A tyrosine that meets a glutamate, a leucine and a phenylalanine from one binder helix is the most distinctive residue of this site. It belongs to the target, a DUF1273 family protein from Clostridia, which is paired here with a 75-residue minibinder of three helices.

Target sequence: MNDMKNNSCCFIGHRKIEKSLALEERIYNETEKLIEGGIHNFLFGSRSDFDSLCYEIITDLKGKYRDIKRIYVRAEYPYINKNYYDYLLEKYEETYYPERILNAGRAVYVERNWHMIDSCFVCMFYYKQNSNAQGKSGTEIAYNYAIKKDKRIINVAQ

Starting binder: SKKEAIRAYLDVAMDTLGLYESALFEEPDDPDIQAGDREAEQLMNGFGADGVVDPADMQRLKDLKAEVKAVLAKQ

All structures and binding outcomes here are computational estimates, and none has been measured.

The tyrosine is the target's Y109. Binder helix 1 stretches from the target's Y84 and Y87, past its R47, to Y109 and R112, while helix 2 faces the target's loop around E76 and N81. Each round makes one or more swaps in the incumbent, the best binder so far.

Q: What comes of R7Q+M44R+D57E, one swap in each helix?

A: The set is computed to be favorable and becomes the incumbent. In helix 2, arginine 44 keeps methionine's contact with the target's Y84 and adds a hydrogen bond to it, though it leaves Y77. Glutamine 7 gives up a salt bridge to the target's E90 and rests against Y87. Position 57 has no lasting contact either way. The new hydrogen bond may help, but no swap is isolated.

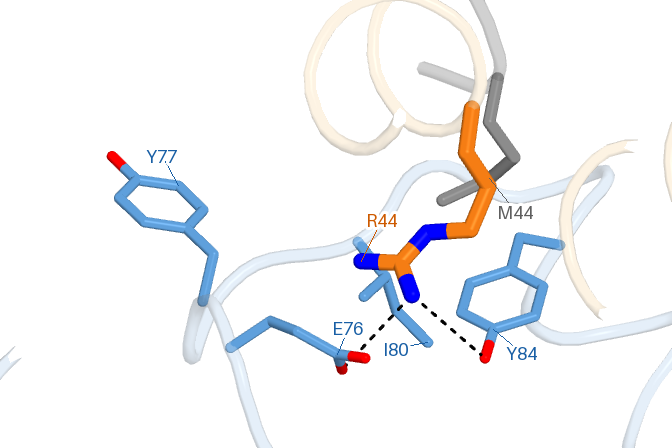
M44R beside the target's E76, Y77, I80 and Y84, with the old side chain gray, the new one orange and target residues blue. Throughout, dashed lines are the polar contacts of just the one model drawn; a bond that most other predictions lack is treated as absent in the text.

Q: How does L10F, in helix 1, fare?

A: It is computed to be favorable and is carried forward. Leucine lies against the target's Y84 and Y87, and phenylalanine keeps both while reaching N83. The broader ring probably fills this tyrosine-lined patch better. Elsewhere, binder Q7 gains a hydrogen bond to the target's E90, although binder L24 and D37 lose touch with the target's Y109.

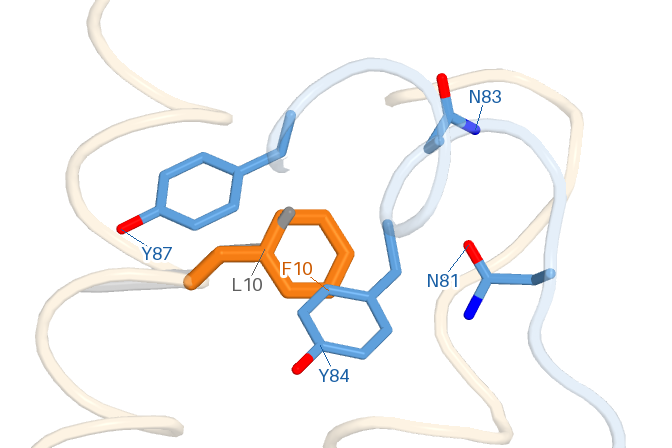
L10F among the target's N81, N83, Y84 and Y87.

Q: What about D11Y, at the next position?

A: This swap is computed to be strongly unfavorable, so the incumbent stays. Aspartate forms a salt bridge with the target's R47 and a hydrogen bond with its Y87. Tyrosine still hydrogen-bonds to R47, but brings no charge and loses Y87. A short acid seems better suited to linking these residues.

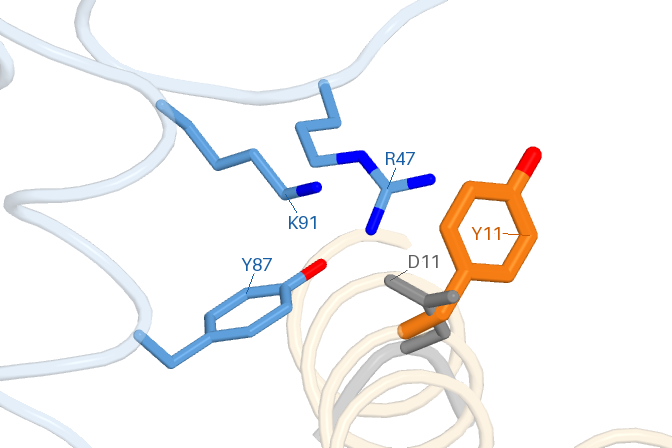
D11Y with the target's R47, Y87 and K91.

Q: What does E21I do, farther along helix 1?

A: It too is computed to be strongly unfavorable. Glutamate leans on the target's Y109 while pairing with R112, and isoleucine keeps only the tyrosine contact. Binder F25 also comes away from the target's R106 and Y109, suggesting that the salt bridge helps seat this end of the helix.

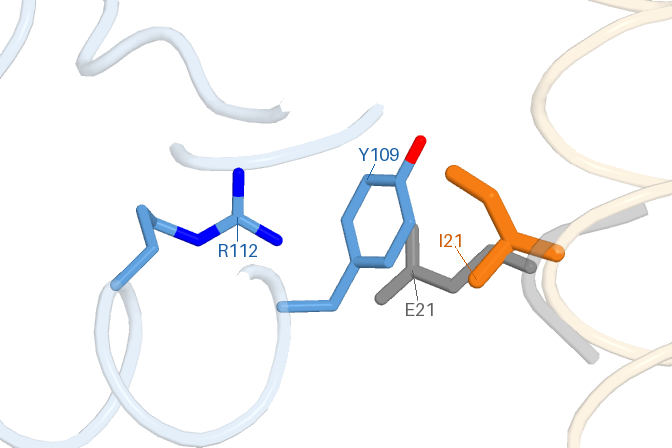
E21I next to the target's Y109 and R112.

Q: How does F25Y+E26A, at the end of helix 1, compare?

A: Computed to be favorable, the pair takes over as incumbent. The ring at 25 stays against the target's Y109, V110 and G138, exchanges R106 and I141 for S137, and now hydrogen-bonds to N113 and the backbone of Y109. Alanine 26 only grazes the target's K136, where glutamate had no lasting partner. A hydroxyl plausibly suits this partly polar pocket, though the swaps cannot be separated.

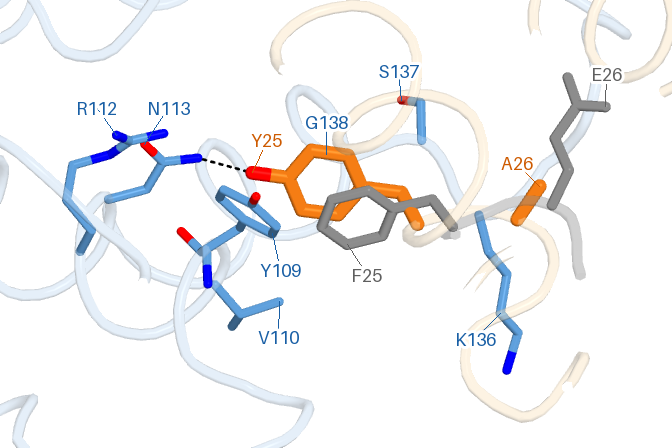
F25Y+E26A with target residues including Y109, V110, N113 and K136.

Q: What follows from S22E+E27N+E41V?

A: The combination is computed to be about neutral and is not kept. Valine 41, in helix 2, removes a negative charge beside the target's E76, but also a hydrogen bond to the backbone of Y77. Glutamate 22 makes fuller contact than serine with the target's R15, and loop position 27 remains uninvolved. Binder R44 gains a salt bridge to the target's E76 and loses its hydrogen bond to Y84, so gains and losses may cancel.

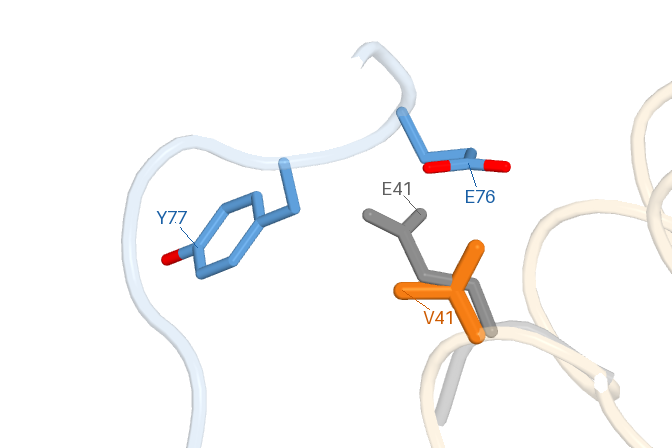
E41V beside the target's E76 and Y77.

Q: What does D11Y do now that the binder carries Y25?

A: Again it is computed to be unfavorable. Tyrosine merely rests on the target's R47, without aspartate's salt bridge or its hydrogen bond to Y87. Setbacks in both backgrounds support a need for the acid here.

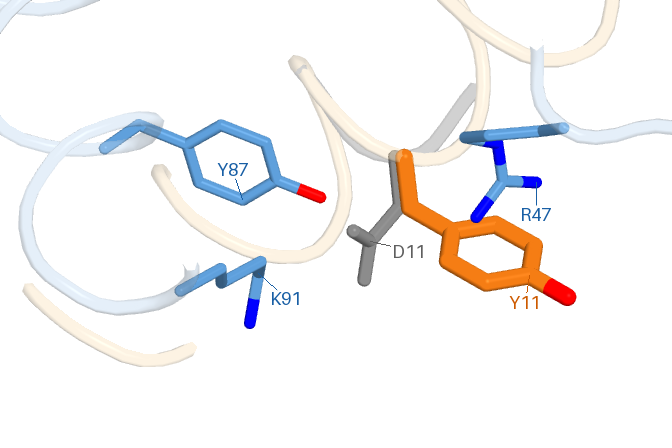
D11Y near the target's R47, Y87 and K91.

Q: How does Q7R+L17I+E41I turn out?

A: This trio is computed to be favorable and becomes the incumbent. The restored arginine 7 regains its salt bridge to the target's E90 while staying on Y87. Isoleucine 17 settles against the target's E76, which leucine only brushed. Isoleucine 41 also touches E76, without glutamate's like charge, and binder R44 pairs with that acid. Relieving repulsion may contribute, but the neutral set containing E41V did that too, so it is unlikely to be the whole explanation.

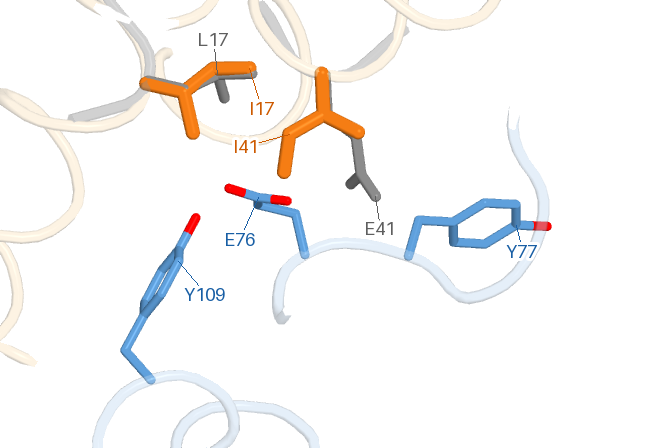
E41I and L17I with the target's E76, Y77 and Y109.

Q: What happens with I6V+I17Y+L24F, all in helix 1?

A: The result is computed to be strongly unfavorable. In the incumbent, these positions respectively skim the target's N83, rest on E76 and rest on Y109. The variant cannot be placed reliably, so its contacts are unknown. Crowding by the larger rings is one possibility.

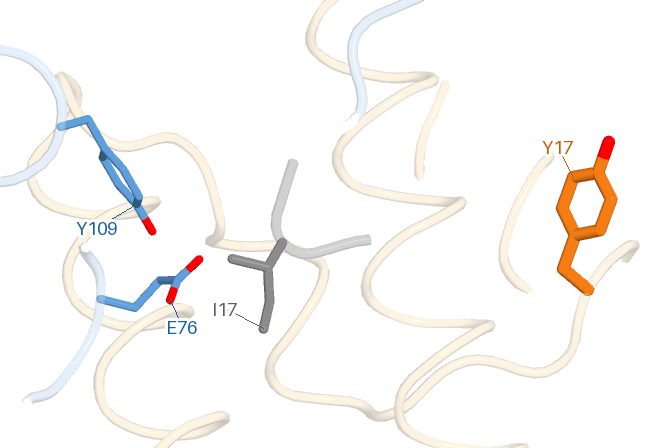
I17Y laid onto the earlier design's pose, with the target's E76 and Y109.

Q: And D37P+G46E, in helix 2?

A: Together they are computed to be strongly unfavorable. Aspartate 37 hydrogen-bonds to the target's Y109, whereas proline makes no lasting contact and may distort the helix. Binder Y25 also loses its hold on the target's Y109 and N113. Position 46 stays at the fringe of the target's N81, making proline the likelier, though unproven, cause.

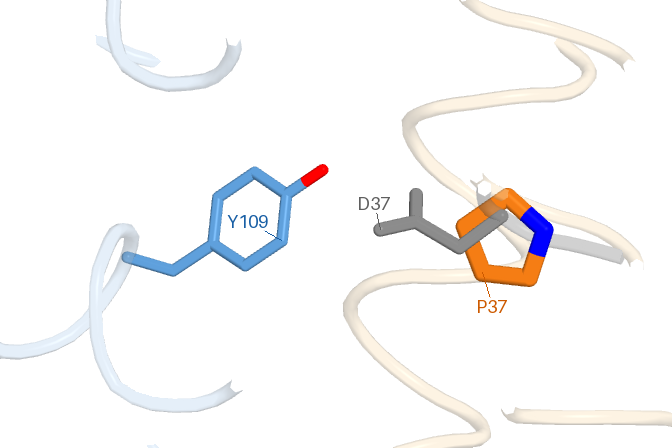
D37P beside the target's Y109.

Q: What is the effect of F47R, in the binder loop after helix 2?

A: On its own, this swap is computed to be strongly unfavorable. Phenylalanine lies against the target's N83, and with arginine no dependable binding arrangement emerges. The ring may anchor the loop in a way that a flexible, charged chain cannot, but the lost contact alone hardly explains so large an effect.

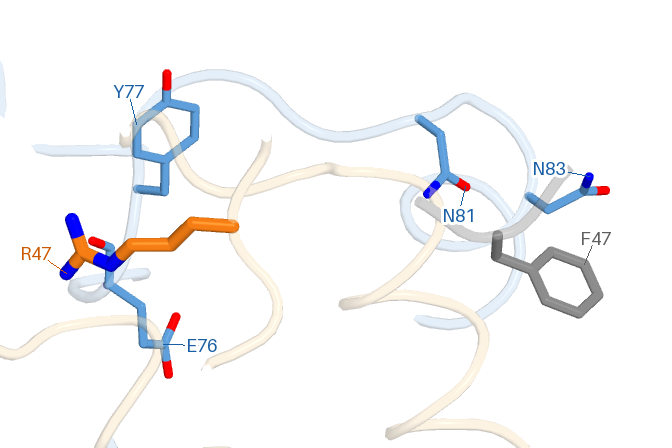
F47R laid onto the earlier design's pose, with the target's E76, Y77, N81 and N83.

Q: Where does I6Q+D15Y+G46K lead?

A: To a variant computed to be strongly unfavorable. Binder I6 and G46 make only glancing contacts, but D15, in helix 1, forms a salt bridge with the target's R47 that tyrosine cannot replace. That loss is a reasonable suspect, although the variant's position is too uncertain to show new contacts.

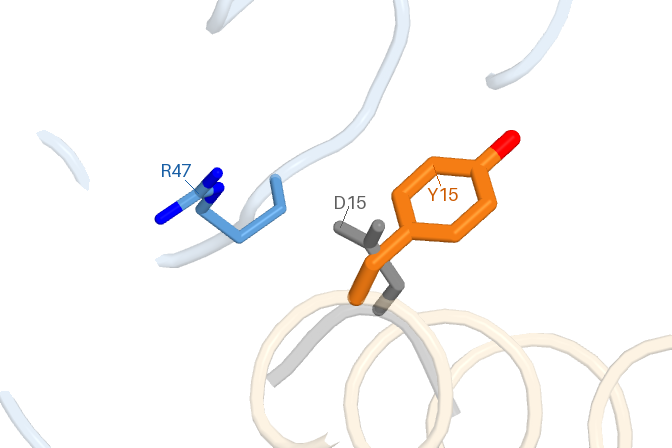
D15Y with the target's R47.

Q: How about I6W+D15K+A26I?

A: These helix 1 swaps are computed to be unfavorable. Tryptophan 6 gains contact with the target's N83 and D86, and isoleucine 26 skims the loop around its K136. Lysine 15, however, puts a positive charge near the target's R47, and the salt bridges from binder positions 11 and 15 both disappear. The added surface apparently does not make up for them.

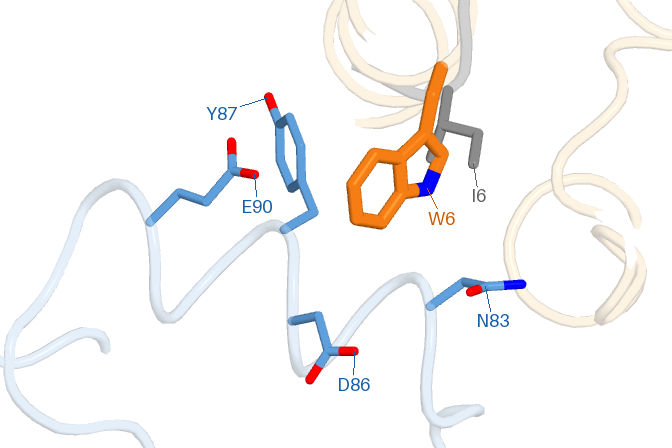
I6W among the target's N83, D86, Y87 and E90.

Q: What does F47H+L72D bring?

A: The pair is computed to be unfavorable. Aspartate 72, in helix 3, turns a faint contact with the target's R15 into a salt bridge, while histidine 47 loses phenylalanine's contact with the target's N83. As with F47R, a more polar side chain seems to suit this loop poorly, though L72D could share the blame.

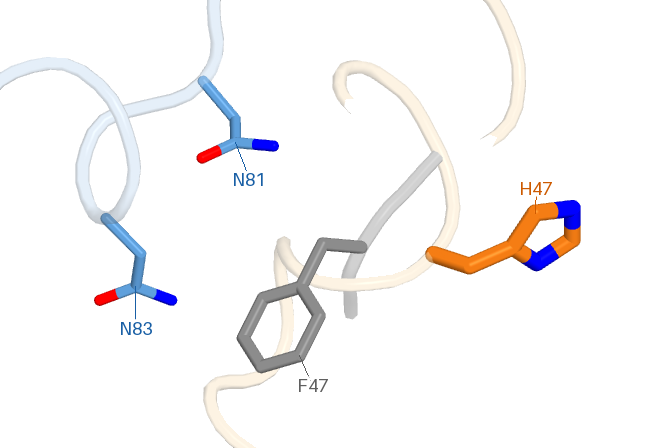
F47H near the target's N81 and N83.

Q: How does the binder respond to M14N+Y25F?

A: The change is computed to be unfavorable. Methionine 14, midway along helix 1, nestles among the target's R47, Y72, Y84, Y87 and L88. The shorter, polar asparagine hydrogen-bonds to Y84 but no longer reaches Y72, Y87 or L88, and binder D11 loses its salt bridge. Phenylalanine 25 stays in its pocket without the hydrogen bond to the target's N113. Either swap could account for the decline.

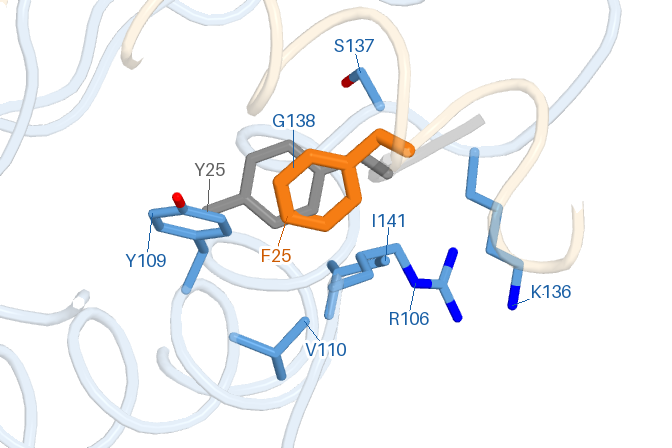
Y25F with target residues including Y109, V110, S137, G138 and I141.

Q: What does A26E do alone?

A: Restoring the starting glutamate is computed to be unfavorable. Alanine's light touch on the target's K136 vanishes, no salt bridge replaces it, and binder L24 slips off the target's Y109. These small changes explain little, but the result suggests that E26A contributed when it arrived with F25Y.

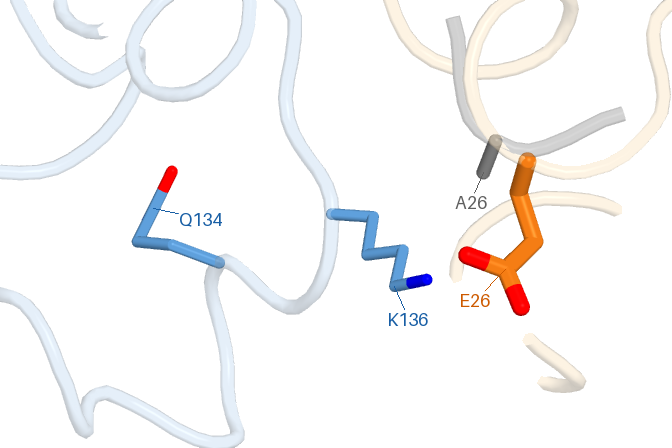
A26E near the target's Q134 and K136.

Q: What is the outcome of E21W+F47T+L72W?

A: It is computed to be strongly unfavorable. Tryptophan 21 spreads over the target's G45, S46, E76, Y109 and R112 and hydrogen-bonds to Y109, but forfeits the salt bridge to R112. Threonine 47 leaves the target's N83, and tryptophan 72 meets its Q134. Wider contact apparently cannot replace the binder's E21 and F47, each already sensitive to a single swap.

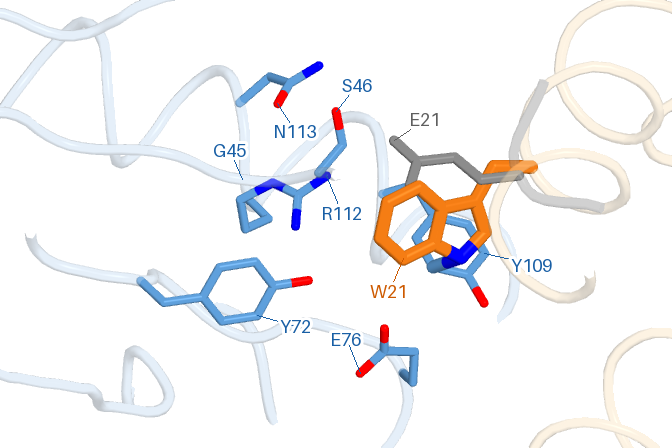
E21W with target residues including S46, E76, Y109 and R112.

Q: How does I17M+Y25Q+D37G compare with the incumbent?

A: This round is computed to be unfavorable. Methionine 17 preserves the contact with the target's E76. Glutamine 25 only brushes the pocket that tyrosine filled and misses the target's N113, while glycine 37 gives up the hydrogen bond to its Y109. Binder L24 leaves that tyrosine too, so a looser fit around it is a plausible cause, along with a lost salt bridge from binder D11.

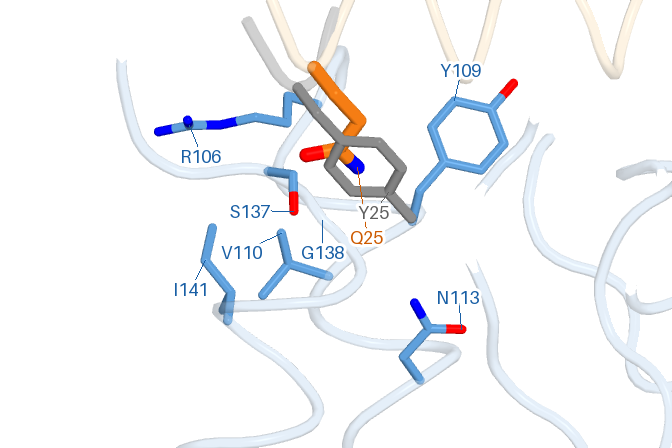
Y25Q with target residues including Y109, V110, N113 and G138.

Q: What results from E21P+R44V+A49L?

A: The set is computed to be strongly unfavorable. It removes the side chains that pair with the target's R112 and E76, puts a proline inside helix 1, and enlarges a loop residue near the target's N83. No trustworthy placement emerges, so lost charge pairing and a disturbed helix remain inferences.

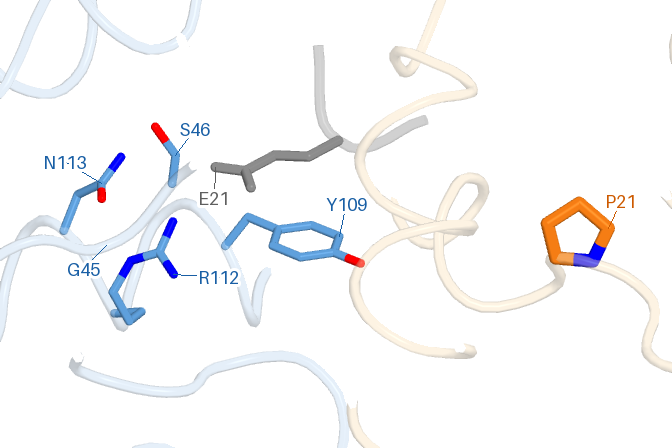
E21P laid onto the earlier design's pose, with the target's G45, S46, Y109, R112 and N113.

Q: Which design ranks highest overall?

A: The incumbent from round 8, which is computed to be far more favorable than the start. It carries L10F+L17I+F25Y+E26A+E41I+M44R+D57E, with position 7 back at arginine, and its interface is predicted with confidence.

Final binder: SKKEAIRAYFDVAMDTIGLYESALYAEPDDPDIQAGDREAIQLRNGFGADGVVDPAEMQRLKDLKAEVKAVLAKQ

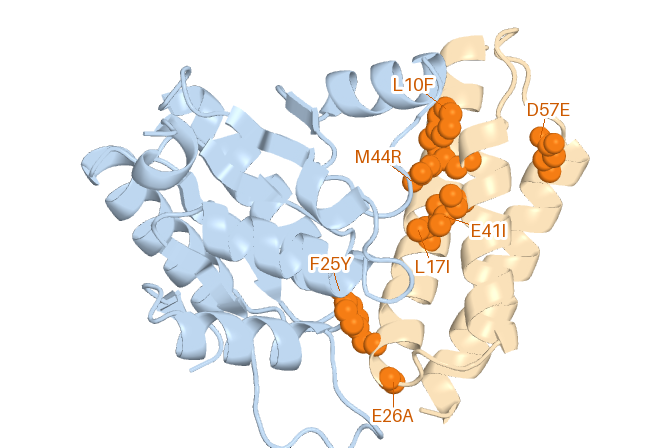
The whole final complex, with the target pale blue, the binder pale orange and side chains that differ from the start as orange spheres.

Q: What does this target want from a binder?

A: The predictions favor a helix 1 that matches charges and fills tyrosine-lined patches. That means acids at binder positions 11 and 15 for the target's R47, glutamate at 21 for its R112, and arginine at 7 for its E90. Phenylalanine at 10 and methionine at 14 cover the target's Y84 and Y87, while tyrosine at 25, followed by alanine, sits by its Y109 and N113.

Beyond that helix, they favor aspartate at 37 for the target's Y109, isoleucine at 41 and arginine at 44 near its E76, and phenylalanine at 47 against its N83. Single swaps support the choices at 10, 11, 21, 26 and 47, while the others rest on combined swaps. The predictions argue against trading paired acids for bulk, making positions 14 or 47 polar, and placing proline in the contacting helices.